# Reading a nanobody interface with a Roadblock/LAMTOR2 domain

The target is a Roadblock/LAMTOR2 domain-containing protein, possibly just one domain of it. The site spans several strands, the loops beside them and part of a helix, mixing hydrophobic and charged side chains.

Target sequence: MQETLDALREIPHVISVEFLDKENNNTGLSFQQLSALLNKKSRLTLIGNEGCAVFFENKSSIFLVRTEANVNLGAIDLLIDSLKKRA

Starting nanobody (VHH): QVQLVESGGALVQPGGSLRLSCAASGFTVRNYVMRWYRQAPGKEREWVAGILAYTRSTSYEDSVKGRFTISRDDARNTVYLQMNSLKPEDTAVYYCAKVEIVGLLRFKLYWGQGTQVTVSS

Folding the sequences together gives this model.
Amino acid sequence: MQETLDALREIPHVISVEFLDKENNNTGLSFQQLSALLNKKSRLTLIGNEGCAVFFENKSSIFLVRTEANVNLGAIDLLIDSLKKRA
Amino acid sequence: QVQLVESGGALVQPGGSLRLSCAASGFTVRNYVMRWYRQAPGKEREWVAGILAYTRSTSYEDSVKGRFTISRDDARNTVYLQMNSLKPEDTAVYYCAKVEIVGLLRFKLYWGQGTQVTVSS
Repeated sequence: MQETLDALREIPHVISVEFLDKENNNTGLSFQQLSALLNKKSRLTLIGNEGCAVFFENKSSIFLVRTEANVNLGAIDLLIDSLKKRA
Repeated sequence: QVQLVESGGALVQPGGSLRLSCAASGFTVRNYVMRWYRQAPGKEREWVAGILAYTRSTSYEDSVKGRFTISRDDARNTVYLQMNSLKPEDTAVYYCAKVEIVGLLRFKLYWGQGTQVTVSS
């Protein structure tokens, strides 16, 4: 877990890798909304003009990766998928 | 009030080393993503290195990886860029930047005034 989170943090153009608080996460989406959107999916990726947000769930926790727009999303996806194999 | 003051830029010979400093005030550097950018004459400002909030996680543009090191001194509220094995193509104005998250997909960058690095024989 921690090794993979540290690897995400080292990808160029990644801004943050955060654990989302169930009560207050400052994303404009509740934990319940995010959990419902993530159901049956490995991740939720939102792409905007200035950046990307990648949400993923691991062992009942939700994490958020915030990036600039020119990030290598494939590198992020690969690392997140490696967490699923360890479950 | 956010202020970033870069220093340490100089004229050096190829192969030389410099350490740039970015003294910050009006915020705590540990709480924000801090980055170095550079801009050569006639070119766009490009990202060089970054250090994430609260951690020592760092990342680098490919052409400087292994030669440049970004670090943070929380006690002095200062970010550094150690530049080794300097090449003429490293000649640029170097800017320190604070990254502020202002929305889920939006960021605001605060810039310093820059410090000139010139690598020439």

However plausible they seem, the structures and binding effects described here are predictions, not measurements. Numbering is sequential along each chain and follows no antibody scheme. Each trial makes substitutions in the parent, the best nanobody so far, and is ranked against it.

## CDR3 and the target's strands

Trial 1. What happens with tryptophan in place of Leu104 and histidine in place of Leu105?

Result: Predicted affinity is much lower. In the parent, Leu104 rests on target Thr27, Ala53, Phe55 and Leu64, and Leu105 on target Leu46, Cys52 and Ala53. The variant cannot be placed reliably. Rigid rings may fit this largely hydrophobic surface less well than leucines.

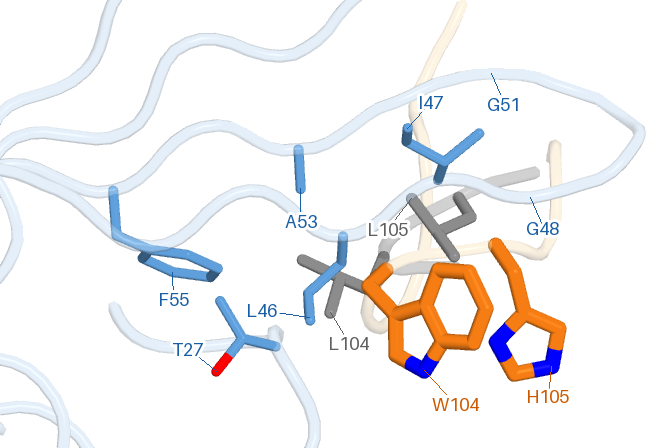
Tryptophan in place of Leu104 and histidine in place of Leu105, with old side chains gray, new ones orange and target residues, including Leu46, Ala53 and Phe55, blue. These views use one predicted model apiece and draw its polar contacts as dashes; the description keeps to bonds found in a majority of the models.

Trial 2. How does threonine in place of Phe107 fare?

Result: It is predicted to be damaging. The phenyl ring lies against target Ile15, Arg66 and Thr67. Threonine is probably too small and polar to cover that surface, though its own placement is uncertain.

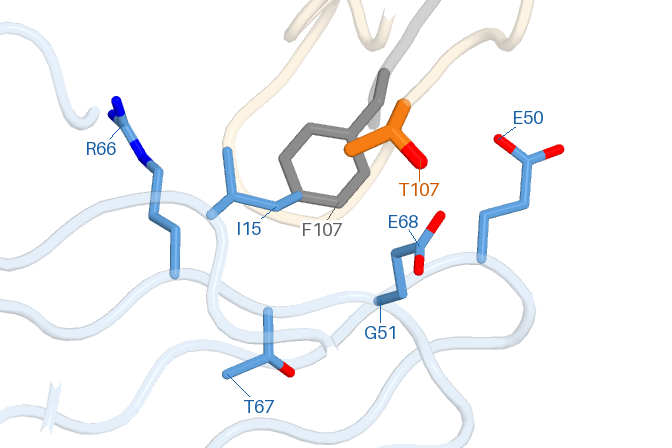
Threonine in place of Phe107, with target Ile15, Arg66 and Thr67.

Trial 3. What about methionine in place of Val99 with isoleucine in place of Phe107?

Result: The pair is expected to reduce affinity. Both original residues touch target Ile15, and no dependable binding arrangement emerges without them. Both replacements are hydrophobic, which suggests that shape also matters here.

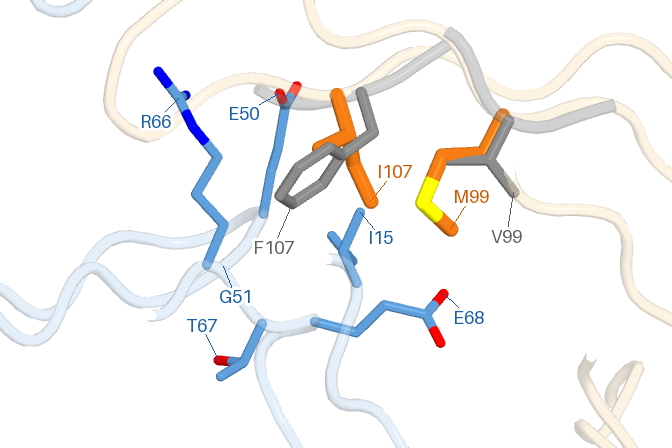
Methionine in place of Val99 and isoleucine in place of Phe107, with target Ile15 and Arg66.

## Around target Arg9 and Ile15

Trial 4. What does lysine in place of Ser57 do in CDR2?

Result: Predicted affinity is lower. Serine sits against Arg9 on the target's helix. The variant's position is unresolved, but repulsion between lysine and that arginine is a reasonable guess.

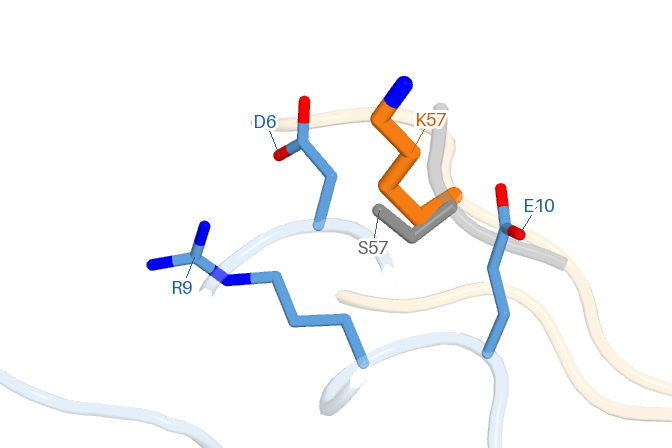
Lysine in place of Ser57, with target Asp6, Arg9 and Glu10.

Trial 5. How does valine in place of Ile101 compare?

Result: This CDR3 substitution is predicted to be damaging. Isoleucine contacts target Ile15 and Arg66. Valine, one carbon shorter, may fill that space less well, although the modelled complex is too uncertain to show it.

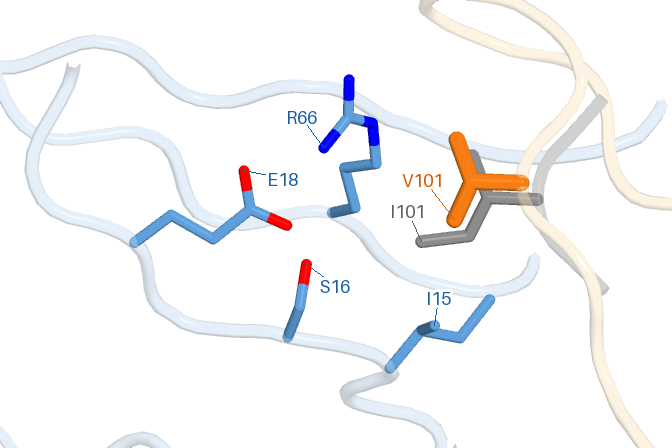
Valine in place of Ile101, with target Ile15 and Arg66.

Trial 6. What follows from alanine in place of Val33 in CDR1?

Result: It is expected to enhance affinity, and the variant becomes the parent. Valine presses against target Ile15, whereas alanine only grazes it. Reduced contact does not itself explain the gain; perhaps it eases crowding among the binder residues gathered around Ile15.

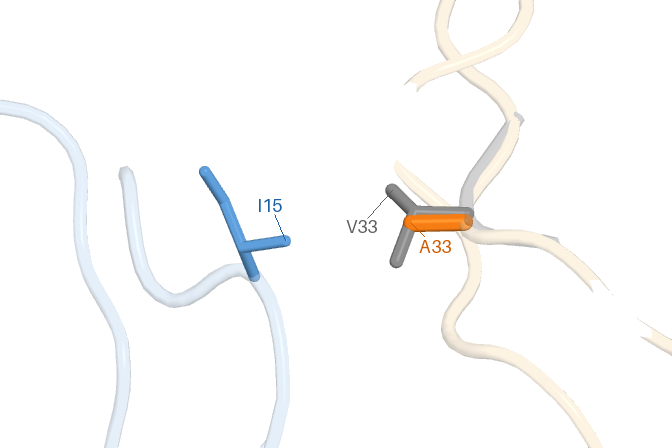
Alanine in place of Val33, with target Ile15.

## The middle of CDR3 and the neighbouring loops

Trial 7. What happens with methionine in place of Leu105 and threonine in place of Arg106?

Result: Predicted affinity is higher, and both are carried forward. Methionine keeps leucine's contacts with target Leu46, Cys52 and Ala53 and also reaches Ile47, Gly48 and Gly51. Position 106 only brushes target Glu50 before and after, while binder Arg35 loses its packing against target Glu68. The flexible methionine may follow the surface better, but neither substitution can be credited alone.

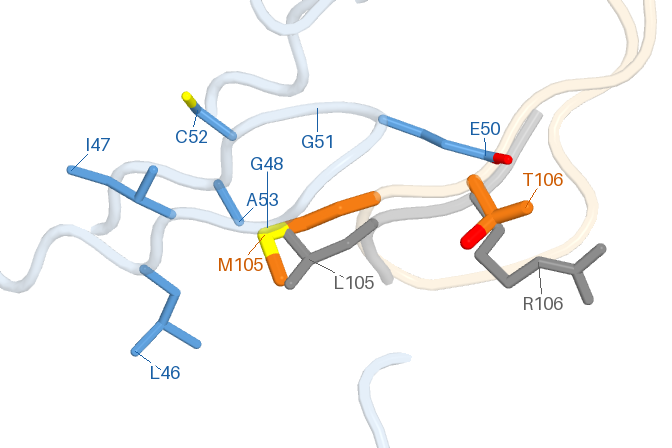
Methionine in place of Leu105 and threonine in place of Arg106, with target Leu46, Ile47, Gly48 and Glu50.

Trial 8. How does valine in place of both Ile101 and Leu104 fare?

Result: It is predicted to be severely damaging. In the parent, Ile101 meets target Ile15 and Arg66, while Leu104 adds a backbone hydrogen bond to that arginine alongside its hydrophobic contacts. The variant has no trustworthy placement; shortening both side chains probably loosens the fit.

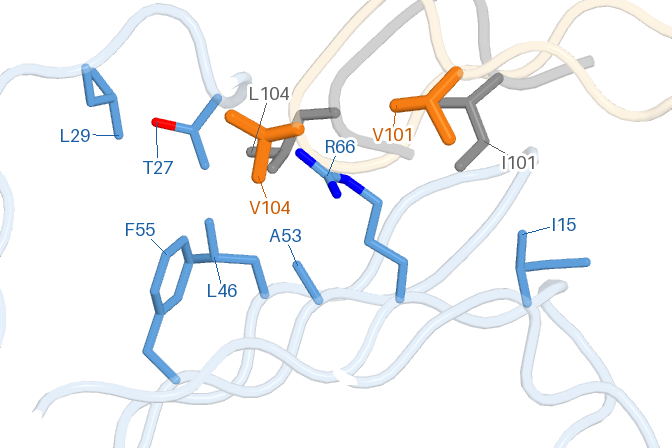
Valine in place of both Ile101 and Leu104, with target Ile15, Phe55 and Arg66.

Trial 9. What about leucine in place of Ala33 with arginine in place of Ser57?

Result: Predicted affinity is far lower. The parent's small residues lie beside target Ile15 and Arg9, respectively. Leucine could crowd the first and arginine repel the second, but the new contacts cannot be determined.

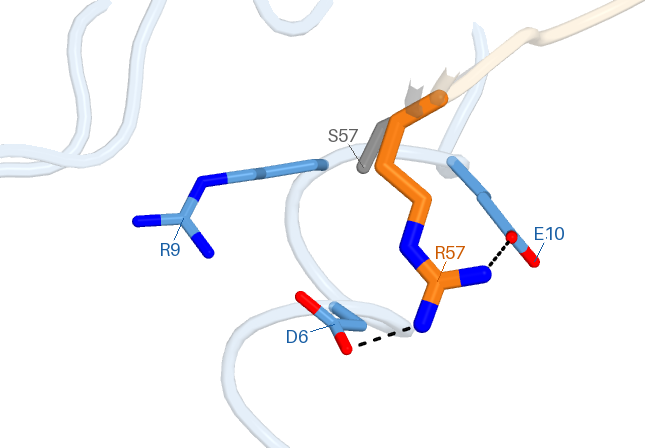
Arginine in place of Ser57, with target Asp6, Arg9 and Glu10.

Trial 10. What comes of leucine in place of Val102 and arginine in place of Thr106?

Result: The pair is expected to reduce affinity. Neither residue at 102 makes lasting contact with the target, and both at 106 merely skim target Glu50. Binder Arg35 regains contact with target Glu68, so the contacts leave the loss unexplained.

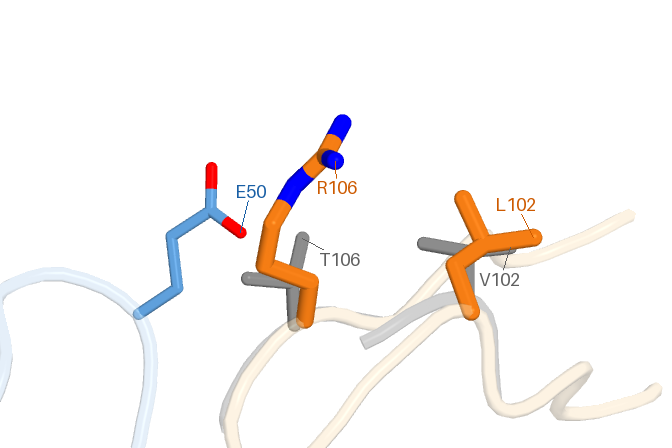
Leucine in place of Val102 and arginine in place of Thr106, with target Glu50.

Trial 11. How do isoleucine in place of Leu52 and aspartate in place of Leu104 compare with the parent?

Result: Together they are predicted to be highly damaging. Leu52 in CDR2 covers target Arg9, Val14 and Ile15, and Leu104 occupies the patch around target Phe55. No reliable complex emerges. Burying aspartate's charge is probably costly, and isoleucine's different branching may contribute.

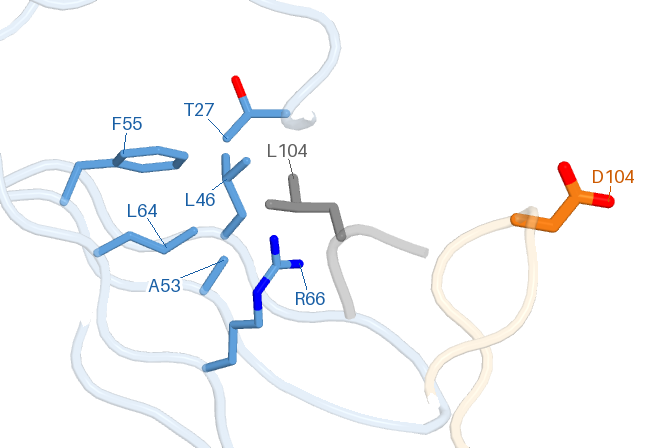
Aspartate in place of Leu104, overlaid on the parent's pose, with target Ala53, Phe55 and Leu64.

Trial 12. What happens with arginine in place of Leu104 and methionine in place of Phe107?

Result: Predicted affinity is much lower. The variant gives up both the leucine on the hydrophobic patch and the ring against target Ile15, and its orientation is uncertain. Positive charge may suit the patch no better than negative charge.

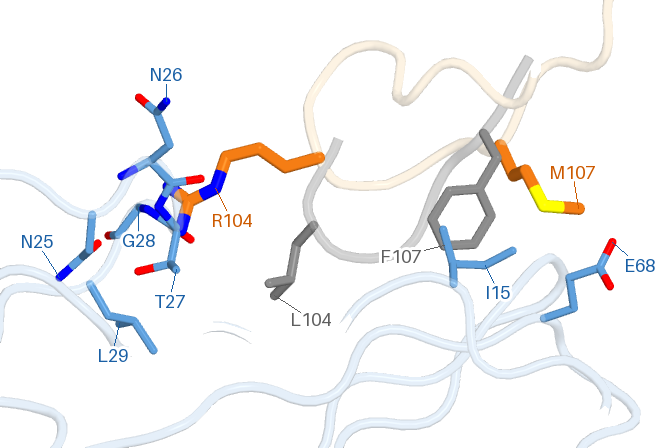
Arginine in place of Leu104 and methionine in place of Phe107, overlaid on the parent's pose, with target Ile15, Thr27 and Leu29.

Trial 13. And aspartate in place of Leu104 with asparagine in place of Phe107?

Result: These are expected to reduce affinity sharply. Nonpolar side chains against target Phe55 and Ile15 give way to polar ones, with no convincing placement. The likely cost is stripping water from polar groups while losing hydrophobic packing.

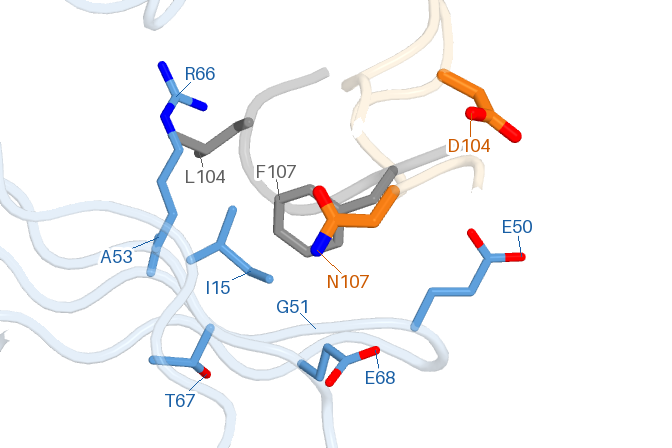
Aspartate in place of Leu104 and asparagine in place of Phe107, overlaid on the parent's pose, with target Ile15, Ala53 and Arg66.

Trial 14. What do valine in place of Ile101 and leucine in place of Met105 do?

Result: The combination is predicted to be damaging. Valine keeps target Arg66 but loses Ile15. Leucine no longer reaches target Ile47 or Gly48, though its backbone forms a hydrogen bond with that of Gly51. Binder Leu104 also loses its backbone hydrogen bond to target Arg66. These losses seem to outweigh the new bond and binder Arg35's renewed contact with target Glu68.

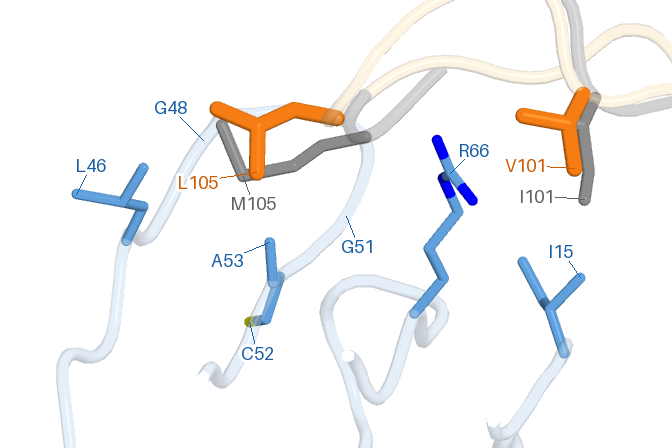
Valine in place of Ile101 and leucine in place of Met105, with target Ile15, Leu46, Gly51 and Arg66.

## Target Ile15 and the charged rim

Trial 15. What about isoleucine in place of Val99 with tyrosine in place of Leu109?

Result: This CDR3 pair is predicted to be advantageous and joins the parent. Isoleucine maintains contact with target Ile15. Leu109 has no stable partner on the target, whereas tyrosine donates a hydrogen bond to target Glu68. That bond, fuller packing at 99, or both could account for the gain.

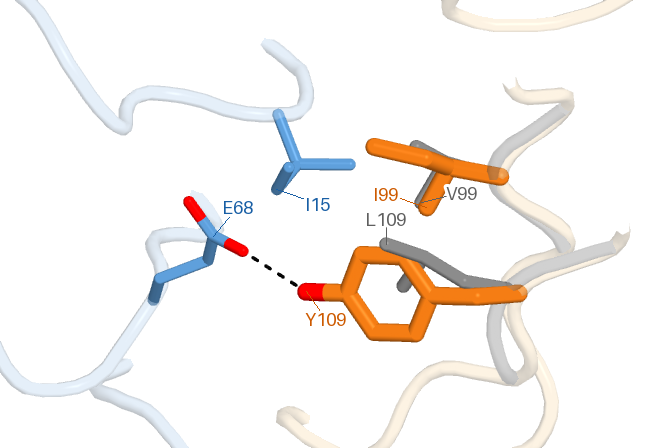
Isoleucine in place of Val99 and tyrosine in place of Leu109, with target Ile15 and Glu68.

Trial 16. How do aspartate in place of Ala33 and arginine in place of Thr106 fare?

Result: Predicted affinity is far lower. Arginine turns a glancing contact with target Glu50 into a salt bridge, and binder Arg35 gains a hydrogen bond to the backbone of target Val14. However, binder Leu52, Thr55 and Met105 lose contact with target Val14, Arg9 and Ile47, respectively. Aspartate, like alanine, scarcely meets target Ile15, but its charge may be unwelcome beside that nonpolar residue.

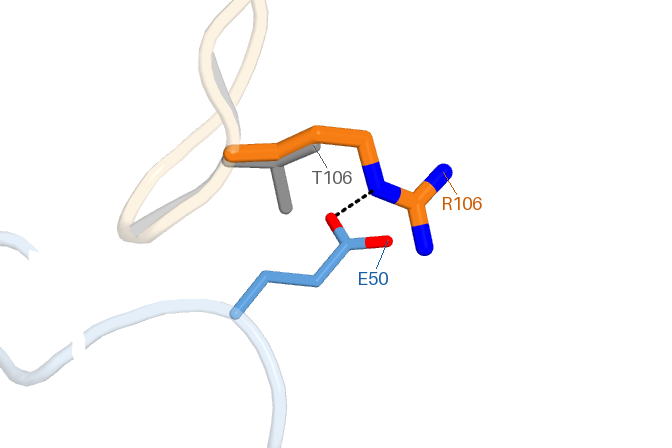
Arginine in place of Thr106, with target Glu50.

Trial 17. What follows from tryptophan in place of Leu52 and arginine in place of Tyr109?

Result: They are expected to reduce affinity greatly. Tryptophan keeps leucine's contacts, reaches target Ser16 and hydrogen-bonds to the backbone of target Arg9. Arginine replaces tyrosine's bond to target Glu68 with a salt bridge, and binder Arg35 and Tyr37 gain hydrogen bonds. Yet binder Thr55 and Ser57 both leave target Arg9. The bulky ring may displace CDR2, though the contacts do not fully explain so large a loss.

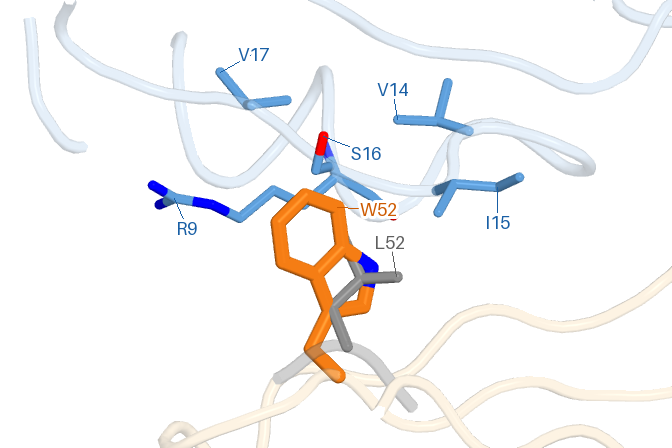
Tryptophan in place of Leu52, with target Arg9, Val14, Ile15 and Ser16.

## The whole interface

The best design comes from trial 15 and carries Ala33, Ile99, Met105, Thr106 and Tyr109. Its predicted affinity is much higher than the starting nanobody's, and its interface is modelled with moderate confidence.

Final sequence: QVQLVESGGALVQPGGSLRLSCAASGFTVRNYAMRWYRQAPGKEREWVAGILAYTRSTSYEDSVKGRFTISRDDARNTVYLQMNSLKPEDTAVYYCAKIEIVGLMTFKYYWGQGTQVTVSS

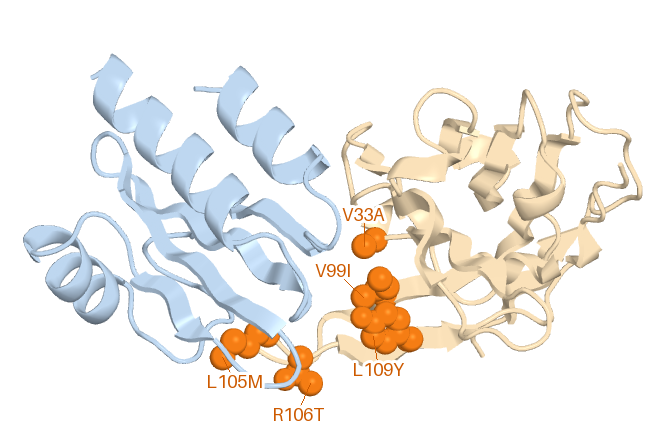
The final complex, with the target pale blue, the binder pale orange and side chains that differ from the start as orange spheres.

The predictions favor a closely fitted hydrophobic CDR3: Ile101 and aromatic Phe107 against target Ile15 and Arg66, and Leu104 on the patch around target Phe55. Leu104 is never changed alone, but every variant replacing it fares much worse. Small side chains are favored at binder positions 33 and 57. Ile99 with hydrogen-bonding Tyr109, and flexible Met105 with Thr106, are supported as pairs.

Around this core, binder Leu52 covers target Arg9, Val14 and Ile15, framework Trp47 meets target Pro12 and His13, and binder Arg35 forms a salt bridge with target Glu68.

The predictions argue against charge or altered size at binder position 104, smaller residues at 101 or 107, positive charge at 57, and probably bulk or charge at 33. Extra salt bridges and hydrogen bonds do not ensure higher predicted affinity when the surrounding packing is lost.